Residue changes in an antibody Fv against a thioredoxin-like fold domain-containing protein

The target is a thioredoxin-like fold domain-containing protein from unclassified Chloroflexota; the sequence may be one domain of it.

Target sequence: MEIKILCYRTPVCYSVWRVVQQAINQLSPQFPDADITINMIKDSTEIAKYTHNLLLPSLVINEKLICSGHIPSNEEVVAWLQVALATSGYQPVAMNG

Starting antibody, heavy then light variable domain: VH: QVQLQHSGGGLEQPGGSLRISCAASGFTVSDYYMSWVRQAPGKGLQWVSTIYSNGANTHYADSVRGRFTVSRDTSKNMVYLQMNSLRVEDTALYYCVKEDDDFEFWGQGTLVTVSS VL: DIQMTQSPATLSVSPGETVTLSCRASQSIDKFLAWYRHKAGQAPMILVSGENELASGAPARFSGSGYGTEFTLTITSLQSEDFAVYYCLQLFTYPITFGQGTKVEVK

In silico complex, binder last:
């Protein structure tokens, strides 16, 4: 499973990265075998593959544009990753307690 | 110690061309975003252009897009702004700015005057 | 484009006074705002960035507040060098945009 963060300015990129990493850490007990890759994409030519008029920052999960024009909340990213992990064939393990 | 030294300002006619330069010391220009910001007489600050890394990531204000080109020479640690098709409204003091997380270090500026 | 609106346009005050300057963004810029002091004949100087991050070399009398769309700069006990133009700047997205400035002048 691949997550792409589309952004020009490094501090904004890291703000999105922190939210995404935190969401991955929160989901790790439920999906211990998930293979998740995060890539920051700053190149305008690569960003244009997803849209020419996209407001940045943006988040792409498994080649699907999920959010644009703002830094997502932790709760939003957790919800999106849960769906994307299930769609990628990962099954959640039962949590005790 | 970070220093930004300007050169290349002056007087031009409308439709003319001018290249302004910014020499950096105390850091490597290719490691940072480098920006041009201008101030027209009696006006506020306006962002003009930004360049990062190996020159592949550039951004321009709409008012200069297609007329101005930002570039850099890493061997000389220099940033350039090539200004073509100059207009009277391009008359301003032009600042070179080193960007870390914000516009932290500014040069003293160079004056570009465009008049008939 | 994100428009930055500063208020007031001009502020007439005496040395030693405390003032608050305002900056509003047309859409959320998260914490990606910075405040600058621009004295005539000098380069702009960064004062405060983010929610309230005092810049290296900036006097402790400067403080910031705000998040999202509404931001303030507070200057306690104005000094002679503080009579200048102040700008806010969003660093969230391109094009980078400045407020129109607030001129702080001696009464």
């Amino acid at each position: 499973m691949e997550i792409k963060i589309l952004c020009y300015r490094t501090p904004v990129c890291y703000s999105v990265w922190r939210v995404v990493q935190q969401a991955i850490n929160q989901l790790s007990p439920q999906f211990p075998d998930a293979d998740i890759t995060i890539n920051m994409i700053k190149d305008s030519t690569e960003i244009a593959k997803y849209t020419h008029n996209l407001l940045l920052p943006s988040l792409v999960i498994n080649e699907k544009l999920i959010c644009s024009g703002h830094i997502p909340s932790n709760e939003e990213v957790v919800a999106w990753l849960q769906v994307a992990l299930a769609t990628s064939g990962y099954q959640p393990v039962a949590m005790n307690g | 110690q970070v220093q930004l030294q300007h050169s290349g300002g002056g007087l031009e006619q409308p439709g003319g061309s001018l290249r302004i330069s910014c020499a950096a010391s105390g850091f490597t220009v290719s490691d940072y975003y480098m920006s041009w910001v201008r101030q027209a007489p009696g006006k506020g600050l306006q962002w003009v252009s930004t360049i990062y890394s190996n020159g592949a990531n550039t951004h321009y204000a709409d008012s200069v897009r297609g007329r101005f080109t930002v570039s850099r020479d890493t061997s000389k640690n220099m940033v350039y702004l090539q200004m073509n098709s100059l207009r009277v409204e391009d008359t301003a003091l032009y600042y070179c700015v080193k960007e870390d997380d914000d516009f932290e270090f500014w040069g003293q500026g160079t004056l570009v005057t465009v008049s008939s | 484009d994100i428009q930055m609106t500063q208020s007031p346009a001009t502020l007439s005050v005496s040395p030693g006074e405390t003032v608050t300057l305002s900056c509003r963004a047309s859409q959320s810029i998260d914490k990606f705002l910075a405040w600058y002091r621009h004295k005539a004949g000098q380069a702009p100087m960064i004062l405060v960035s983010g929610e309230n991050e005092l810049a290296s070399g900036a006097p402790a009398r400067f403080s910031g507040s705000g998040y999202g769309t509404e931001f303030t700069l507070t200057i306690t006990s104005l000094q002679s060098e503080d009579f200048a133009v102040y700008y806010c700047l969003q660093l969230f997205t391109y094009p980078i945009t400045f407020g129109q400035g607030t001129k702080v002048e001696v009464k």

The structures and binding outcomes below all come from computation, and none has been measured. Antibody residues carry the prefix H: or L: and are numbered sequentially along each chain.

Tell me whether a candidate with three edits, H:Asn57 to Gln in CDR-H2, L:Phe32 to His in CDR-L1 and L:Ile96 to Asp in CDR-L3, leaves the antibody binding the target better or worse than the starting design. Better, and by a large predicted margin, so all three edits are carried forward. H:Asn57 only grazes the target's Tyr8 and Lys42, whereas Gln packs against Tyr8. L:Phe32 packs on the target's Pro11, Val12, Ser15 and Ile71; His keeps Pro11 and Val12 and adds a hydrogen bond to Ser15. L:Ile96 makes only slight contact with the target's Arg9, while Asp forms a salt bridge with it. A likely reason for part of the gain is that an acid suits Arg9 better than an aliphatic chain does, though the three edits are not separated.

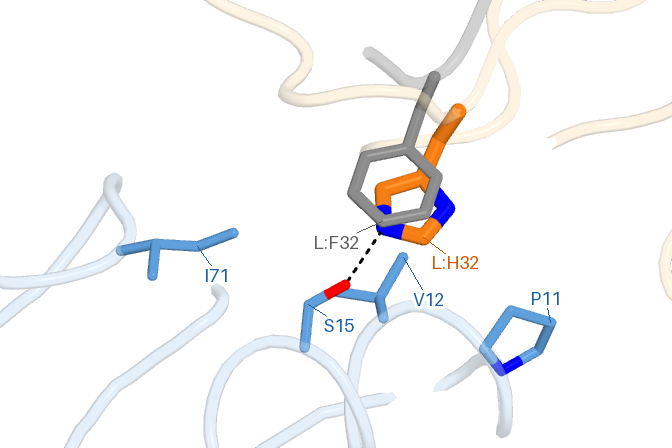
L:Phe32 to His, with the old side chain in gray, the new one in orange and the target's Pro11, Val12, Ser15 and Ile71 in blue. Here and below, any dashes link polar atoms that lie close in one sampled model; the text follows the consensus of the predictions, so the two can differ.

Could I trouble you to assess whether H:Gln57 to Asn, together with H:Phe103 to Asp in CDR-H3, turns the working design into a better or a worse binder? A much worse binder, by prediction, so the working design stands. H:Gln57 packs on the target's Tyr8, and H:Phe103 lies at the edge of the contact with Arg9. For the edited pair the model offers no trustworthy placement, so there are no new contacts to compare. Asn57 was already present in the starting design, which did have a usable pose, so the reversal alone may not account for the whole fall. The contacts do not settle the matter.

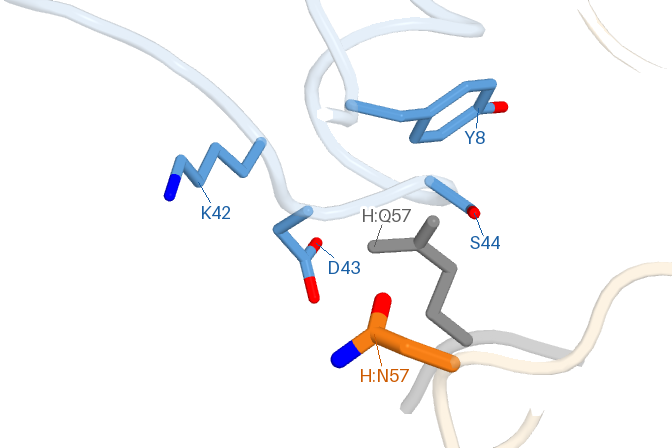
H:Gln57 to Asn, laid onto the earlier design's pose, with the target's Tyr8, Lys42, Asp43 and Ser44.

Is binding lost with H:Ala56 to Glu in CDR-H2 and L:Phe92 to Ile in CDR-L3? Yes, binding is predicted to decline sharply, and neither edit is kept. L:Phe92 packs on the target's Val12, Pro57 and Ile71; Ile holds only Ile71. H:Ala56 scarcely meets the target's Ser44, and Glu makes equally little of His52. The pose also shifts: H:Gln57 and H:His59 both lose their packing on Tyr8, while H:Asn54 gains packing on Ser44 and H:Asp101 a hydrogen bond to the backbone of Thr10. A plausible reason is that the smaller, non-aromatic Ile fills less of the apolar patch than Phe.

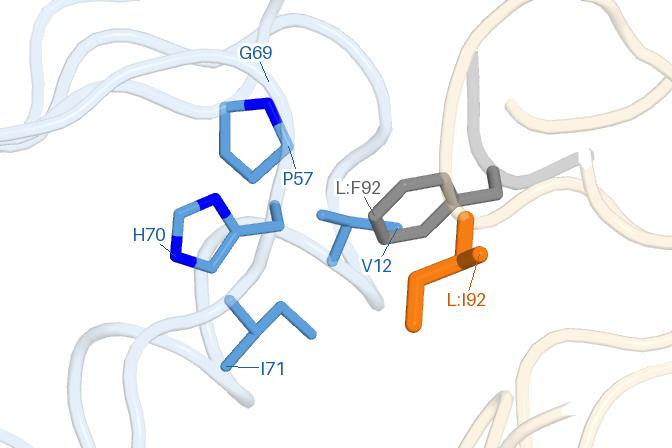
L:Phe92 to Ile, with the target's Val12, Pro57, Gly69, His70 and Ile71.

Is it correct to say that a candidate with H:Tyr33 to Arg in CDR-H1 and H:Glu99 to Gly in CDR-H3 outperforms the working design in binding the target? Incorrect; it is predicted to fall far behind, and the working design is unchanged. H:Tyr33 makes a side-chain hydrogen bond to the backbone of the target's Tyr8, and H:Glu99 forms a salt bridge with Arg9. With both replaced, no reliable pose emerges. The charges suggest why: one edit removes a negative partner for Arg9, and the other brings a second positive charge into the same neighborhood. Which matters more cannot be told from the pair.

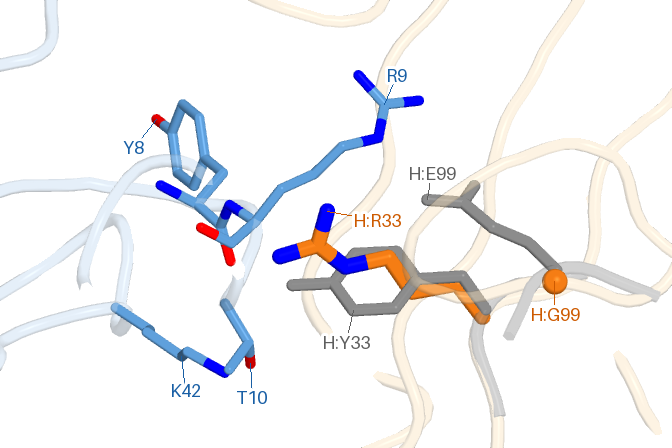
H:Tyr33 to Arg and H:Glu99 to Gly, laid onto the earlier design's pose, with the target's Tyr8, Arg9, Thr10 and Lys42.

What would you expect if L:Thr93 to Ala and L:Tyr94 to Leu, neighbors in CDR-L3, were applied to the working design? Expect stronger binding, according to the prediction; both edits join the working design. This is surprising on contacts alone. L:Thr93 makes a side-chain hydrogen bond to the backbone of the target's Leu56, and Ala gives that up. L:Tyr94 packs on Tyr8 and Arg9 and hydrogen-bonds to Arg9; Leu keeps only the packing on Tyr8. H:Gln57 also loses its packing on Tyr8. The listed contacts do not explain the improvement, which is a useful reminder that more contacts need not mean a better predicted binder.

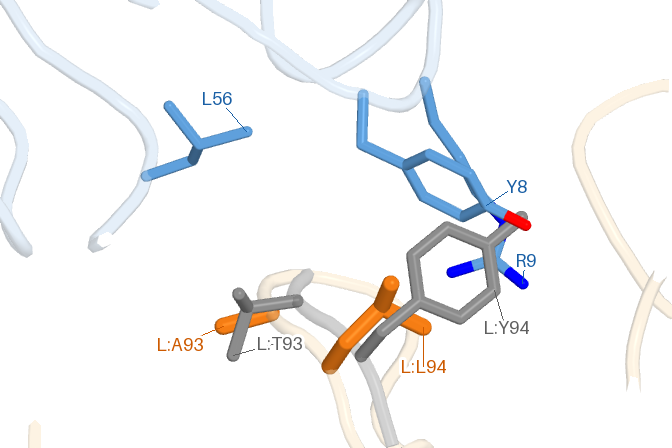
L:Tyr94 to Leu and L:Thr93 to Ala, with the target's Tyr8, Arg9 and Leu56.

I'd be very thankful if you could tell me whether a candidate with H:Gln57 to Val and H:Glu99 to Gly loses or gains affinity relative to the working design. It is predicted to lose a great deal, and the edits are dropped. In the working design H:Gln57 now hydrogen-bonds to the backbone of the target's Lys42 and packs on Asp43; Val packs on Ser44 instead. H:Glu99 holds its salt bridge with Arg9, while Gly merely grazes that residue. Two new hydrogen bonds, from the backbone of H:Asp100 to Arg9 and from L:Asp96 to Tyr8, do not make up the difference. The likely trouble is lost polarity at one site and lost charge at the other.

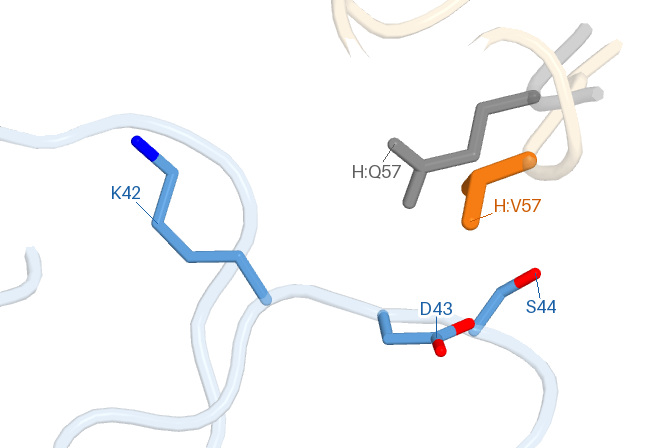
H:Gln57 to Val, with the target's Lys42, Asp43 and Ser44.

Tell me whether L:Gln27 to Thr in CDR-L1 and L:Asp96 to Thr in CDR-L3 leave the antibody binding the target better or worse than the working design. Worse, by a wide predicted margin, so nothing changes. L:Gln27 has only a passing contact with the target's Gly69, but L:Asp96 forms a salt bridge with Arg9. The edited version has no dependable pose. Thr is polar yet uncharged, so it cannot replace that salt bridge, and this is the more probable source of the harm, although L:Gln27 changed at the same time.

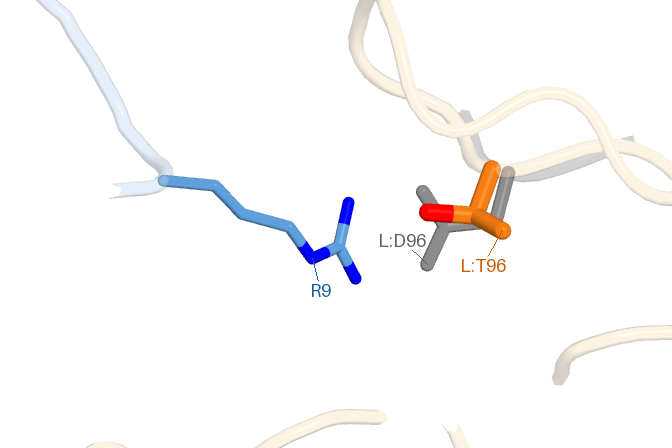
L:Asp96 to Thr, laid onto the earlier design's pose, with the target's Arg9.

Could I trouble you to assess whether H:Glu99 to Gln, L:Asp30 to Ile and L:Phe92 to Met make a better or a worse binder? A far worse one, as predicted, and the working design carries on as before. H:Glu99 forms a salt bridge with the target's Arg9. L:Asp30, in CDR-L1, hydrogen-bonds to Ser15 and packs on Ile71. L:Phe92 packs on Val12, Pro57, His70 and Ile71. The model cannot place the triple variant with confidence. Gln resembles Glu in size but lacks its charge, which may be part of the problem; the three edits cannot be ranked.

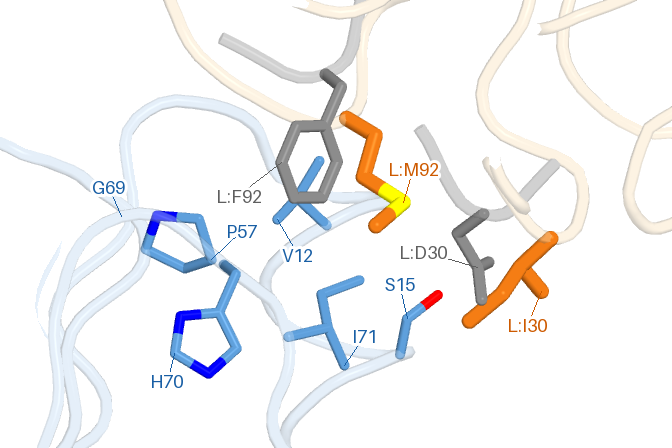
L:Phe92 to Met and L:Asp30 to Ile, with the target's Val12, Ser15, Pro57, Gly69, His70 and Ile71.

Is binding lost with H:Glu99 to Asp and H:Asp101 to Trp, both in CDR-H3? Yes, the prediction shows a steep decline, and the edits go no further. Asp99 still forms the salt bridge with the target's Arg9. H:Asp101 packs on Pro11, and Trp reaches more of the target, packing on Thr10, Pro11 and Tyr14. Elsewhere, L:Asp30 loses its hydrogen bond to Ser15, and L:Phe92 its packing on His70. One inference is that so large a side chain gains local contact at the expense of the light chain's fit.

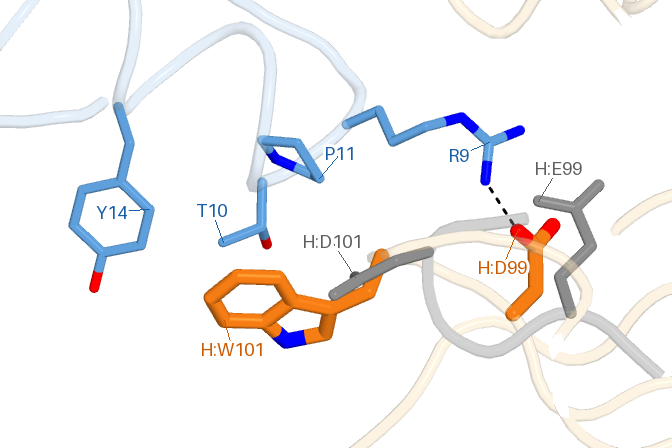
H:Asp101 to Trp and H:Glu99 to Asp, with the target's Arg9, Thr10, Pro11 and Tyr14.

Is it correct to say that a candidate with L:Phe92 to Lys and L:Asp96 to Leu outperforms the working design? Incorrect; it is predicted to do far worse, and the working design remains. L:Phe92 packs on the target's Val12, Pro57, His70 and Ile71, and L:Asp96 forms a salt bridge with Arg9. No believable pose is found once both are changed. Chemically, the swaps look mismatched: a charged Lys faces a largely apolar patch, and an apolar Leu faces a charged Arg. Either could be to blame.

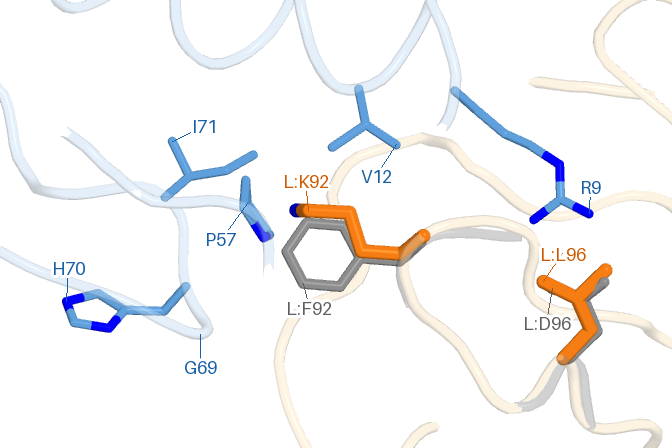
L:Phe92 to Lys and L:Asp96 to Leu, laid onto the earlier design's pose, with the target's Arg9, Val12, Pro57, Gly69, His70 and Ile71.

What would you expect if H:Tyr52 to Asp in CDR-H2 and L:Leu94 to Phe in CDR-L3 were applied to the working design? Expect stronger binding, the prediction says, and both edits are adopted. L:Leu94 packs on the target's Tyr8 alone; Phe packs on both Tyr8 and Arg9. H:Tyr52 has only marginal contact with Lys42, and Asp has only marginal contact with Tyr8. Around them, H:Tyr33 and H:Glu99 now pack on Arg9, and H:Asn54 on Lys42. The broader aromatic face of Phe probably helps cover Tyr8 and Arg9, but the share owed to H:Asp52 is unknown.

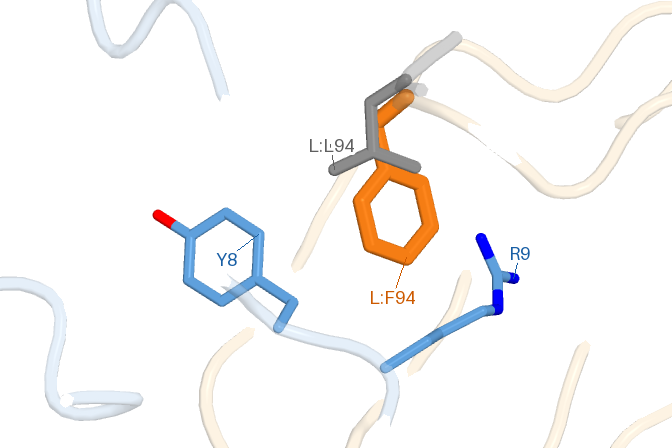
L:Leu94 to Phe, with the target's Tyr8 and Arg9.

I'd be very thankful if you could tell me whether H:Asp101 to Tyr, H:Phe103 to Ser and L:Phe94 to Leu lose or gain affinity relative to the working design. They are predicted to lose it, and heavily, so they are set aside. H:Asp101 packs on the target's Pro11, H:Phe103 skims Arg9, and L:Phe94 packs on Tyr8 and Arg9. The triple variant yields no firm pose. Since Leu94 belonged to an earlier working design, suspicion falls more on the two CDR-H3 edits, though that is only an inference.

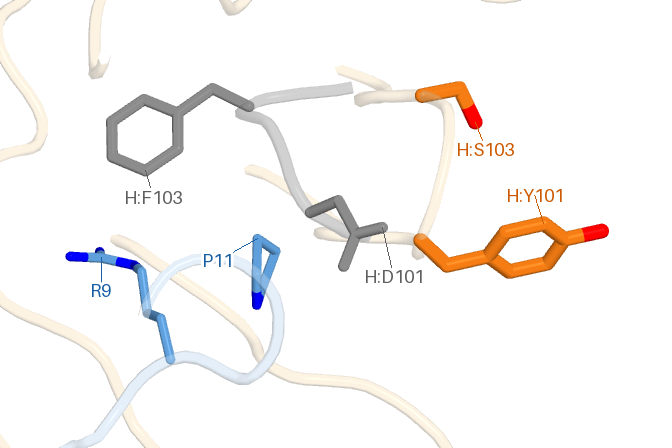
H:Asp101 to Tyr and H:Phe103 to Ser, laid onto the earlier design's pose, with the target's Arg9 and Pro11.

Tell me whether H:Asn54 to Ser in CDR-H2, L:Asp30 to Asn and L:Phe92 to Arg leave the antibody binding better or worse than the working design. Much worse, by prediction, and none is retained. H:Asn54 makes a side-chain hydrogen bond to the backbone of the target's Tyr8 and packs on Lys42. L:Asp30 hydrogen-bonds to Ser15 and packs on Ile71. L:Phe92 packs on Val12, Pro57 and Ile71. The modelled variant has no secure position. Arg brings charge to that apolar patch, a likely contributor, but the other two edits may also cost something.

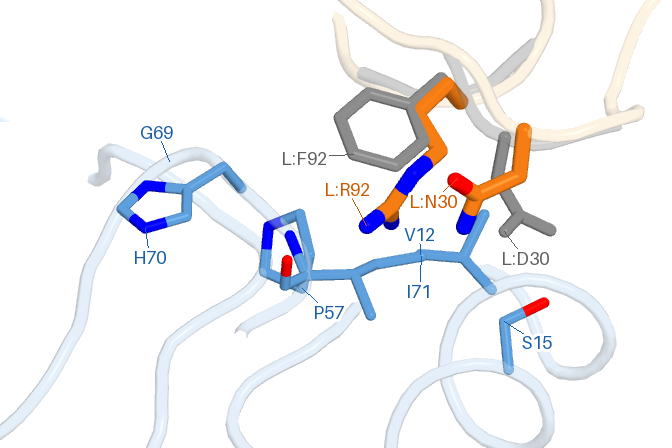
L:Phe92 to Arg and L:Asp30 to Asn, laid onto the earlier design's pose, with the target's Val12, Ser15, Pro57, Gly69, His70 and Ile71.

Could I trouble you to assess whether H:His59 to Gln in CDR-H2, H:Asp101 to Asn and L:Phe94 to Asp give a better or a worse binder? A considerably worse binder is predicted, and the working design holds. H:His59 packs on the target's Tyr8, H:Asp101 on Pro11, and L:Phe94 on Tyr8 and Arg9. The model finds no convincing arrangement for the variant. Two of the edits remove aromatic rings that pack on Tyr8, which may explain some of the loss, but the contacts cannot divide it among the three.

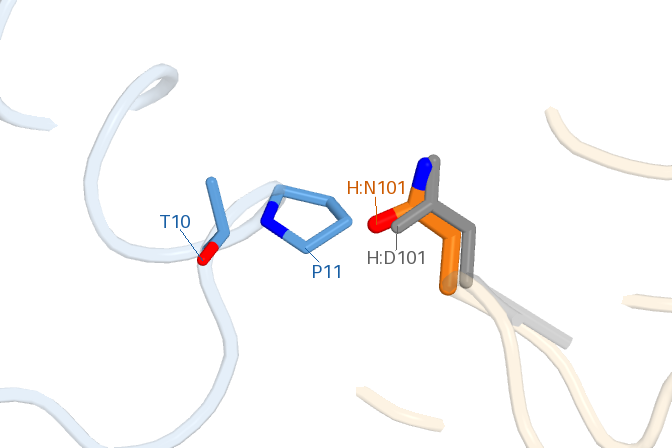
H:Asp101 to Asn, laid onto the earlier design's pose, with the target's Thr10 and Pro11.

Is binding lost with L:His32 to Phe, L:Phe94 to Tyr and L:Asp96 to Leu? Yes, a large loss is predicted, and the edits are not taken up. L:His32 packs on the target's Pro11 and Val12 and hydrogen-bonds to Ser15; L:Phe94 packs on Tyr8 and Arg9; L:Asp96 forms a salt bridge with Arg9. The edited trio has no pose to rely on. Phe32 and Tyr94 are both starting residues, and Leu96 is apolar like the original Ile, so the loss of the acid facing Arg9 is a reasonable suspect.

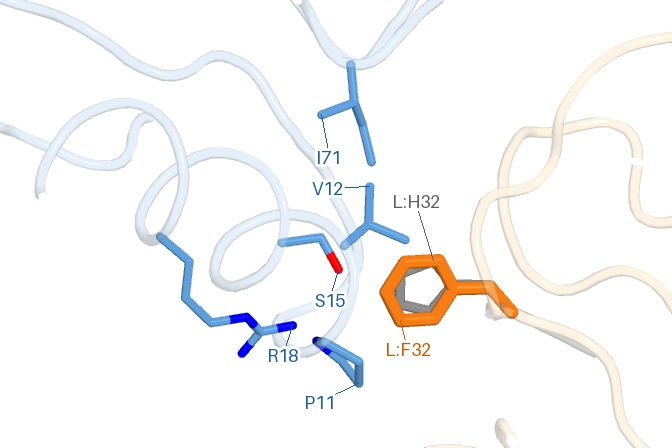
L:His32 to Phe, laid onto the earlier design's pose, with the target's Pro11, Val12, Ser15, Arg18 and Ile71.

The best design overall is the one that took up H:Tyr52 to Asp and L:Leu94 to Phe, on top of H:Gln57, L:His32, L:Ala93 and L:Asp96. It is predicted to bind far better than the starting design.

Best design: VH: QVQLQHSGGGLEQPGGSLRISCAASGFTVSDYYMSWVRQAPGKGLQWVSTIDSNGAQTHYADSVRGRFTVSRDTSKNMVYLQMNSLRVEDTALYYCVKEDDDFEFWGQGTLVTVSS VL: DIQMTQSPATLSVSPGETVTLSCRASQSIDKHLAWYRHKAGQAPMILVSGENELASGAPARFSGSGYGTEFTLTITSLQSEDFAVYYCLQLFAFPDTFGQGTKVEVK

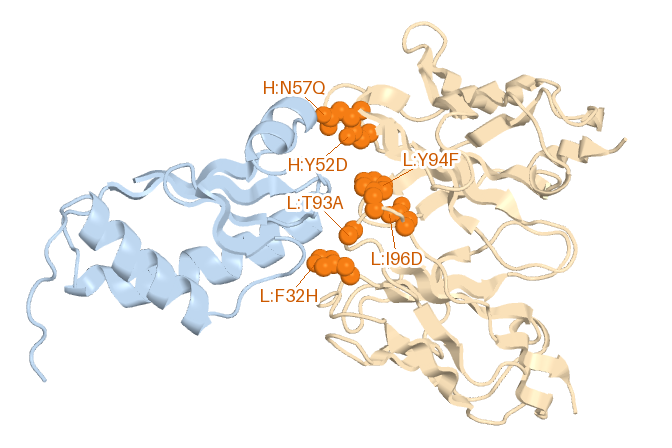
The whole final complex, target in pale blue and binder in pale orange, with the side chains that differ from the start as orange spheres.

What does this target want from a binder? Above all, the predictions favor acids facing its Arg9. H:Glu99 and L:Asp96 both form salt bridges there, and every candidate that replaces either one is predicted to do far worse, even with Asp at H:99, though always alongside other edits. The apolar patch of Val12, Pro57 and Ile71 favors Phe at L:92; Ile, Met, Lys and Arg all appear in losing combinations. Tyr8 favors packing from H:His59 and an apolar or aromatic residue at L:94, where Phe appears in the best design and Asp in a poor one. H:Tyr33 and H:Asn54 should keep their hydrogen bonds to the backbone of Tyr8.

Near Lys42, Asp43 and Ser44, a polar Gln at H:57 is favored over Asn or Val. By Pro11, Val12 and Ser15, L:His32 combines packing with a hydrogen bond, and L:Asp30 also bonds to Ser15. H:Asp101, against Pro11, is best left alone, since Trp, Tyr and Asn all accompany large predicted losses. The things to avoid are neutral residues in place of the acids at Arg9, charge in the apolar patch, and bulk at H:101 for the sake of extra contact. L:Lys31 sits near the target's Arg18, a like charge that no edit here tests.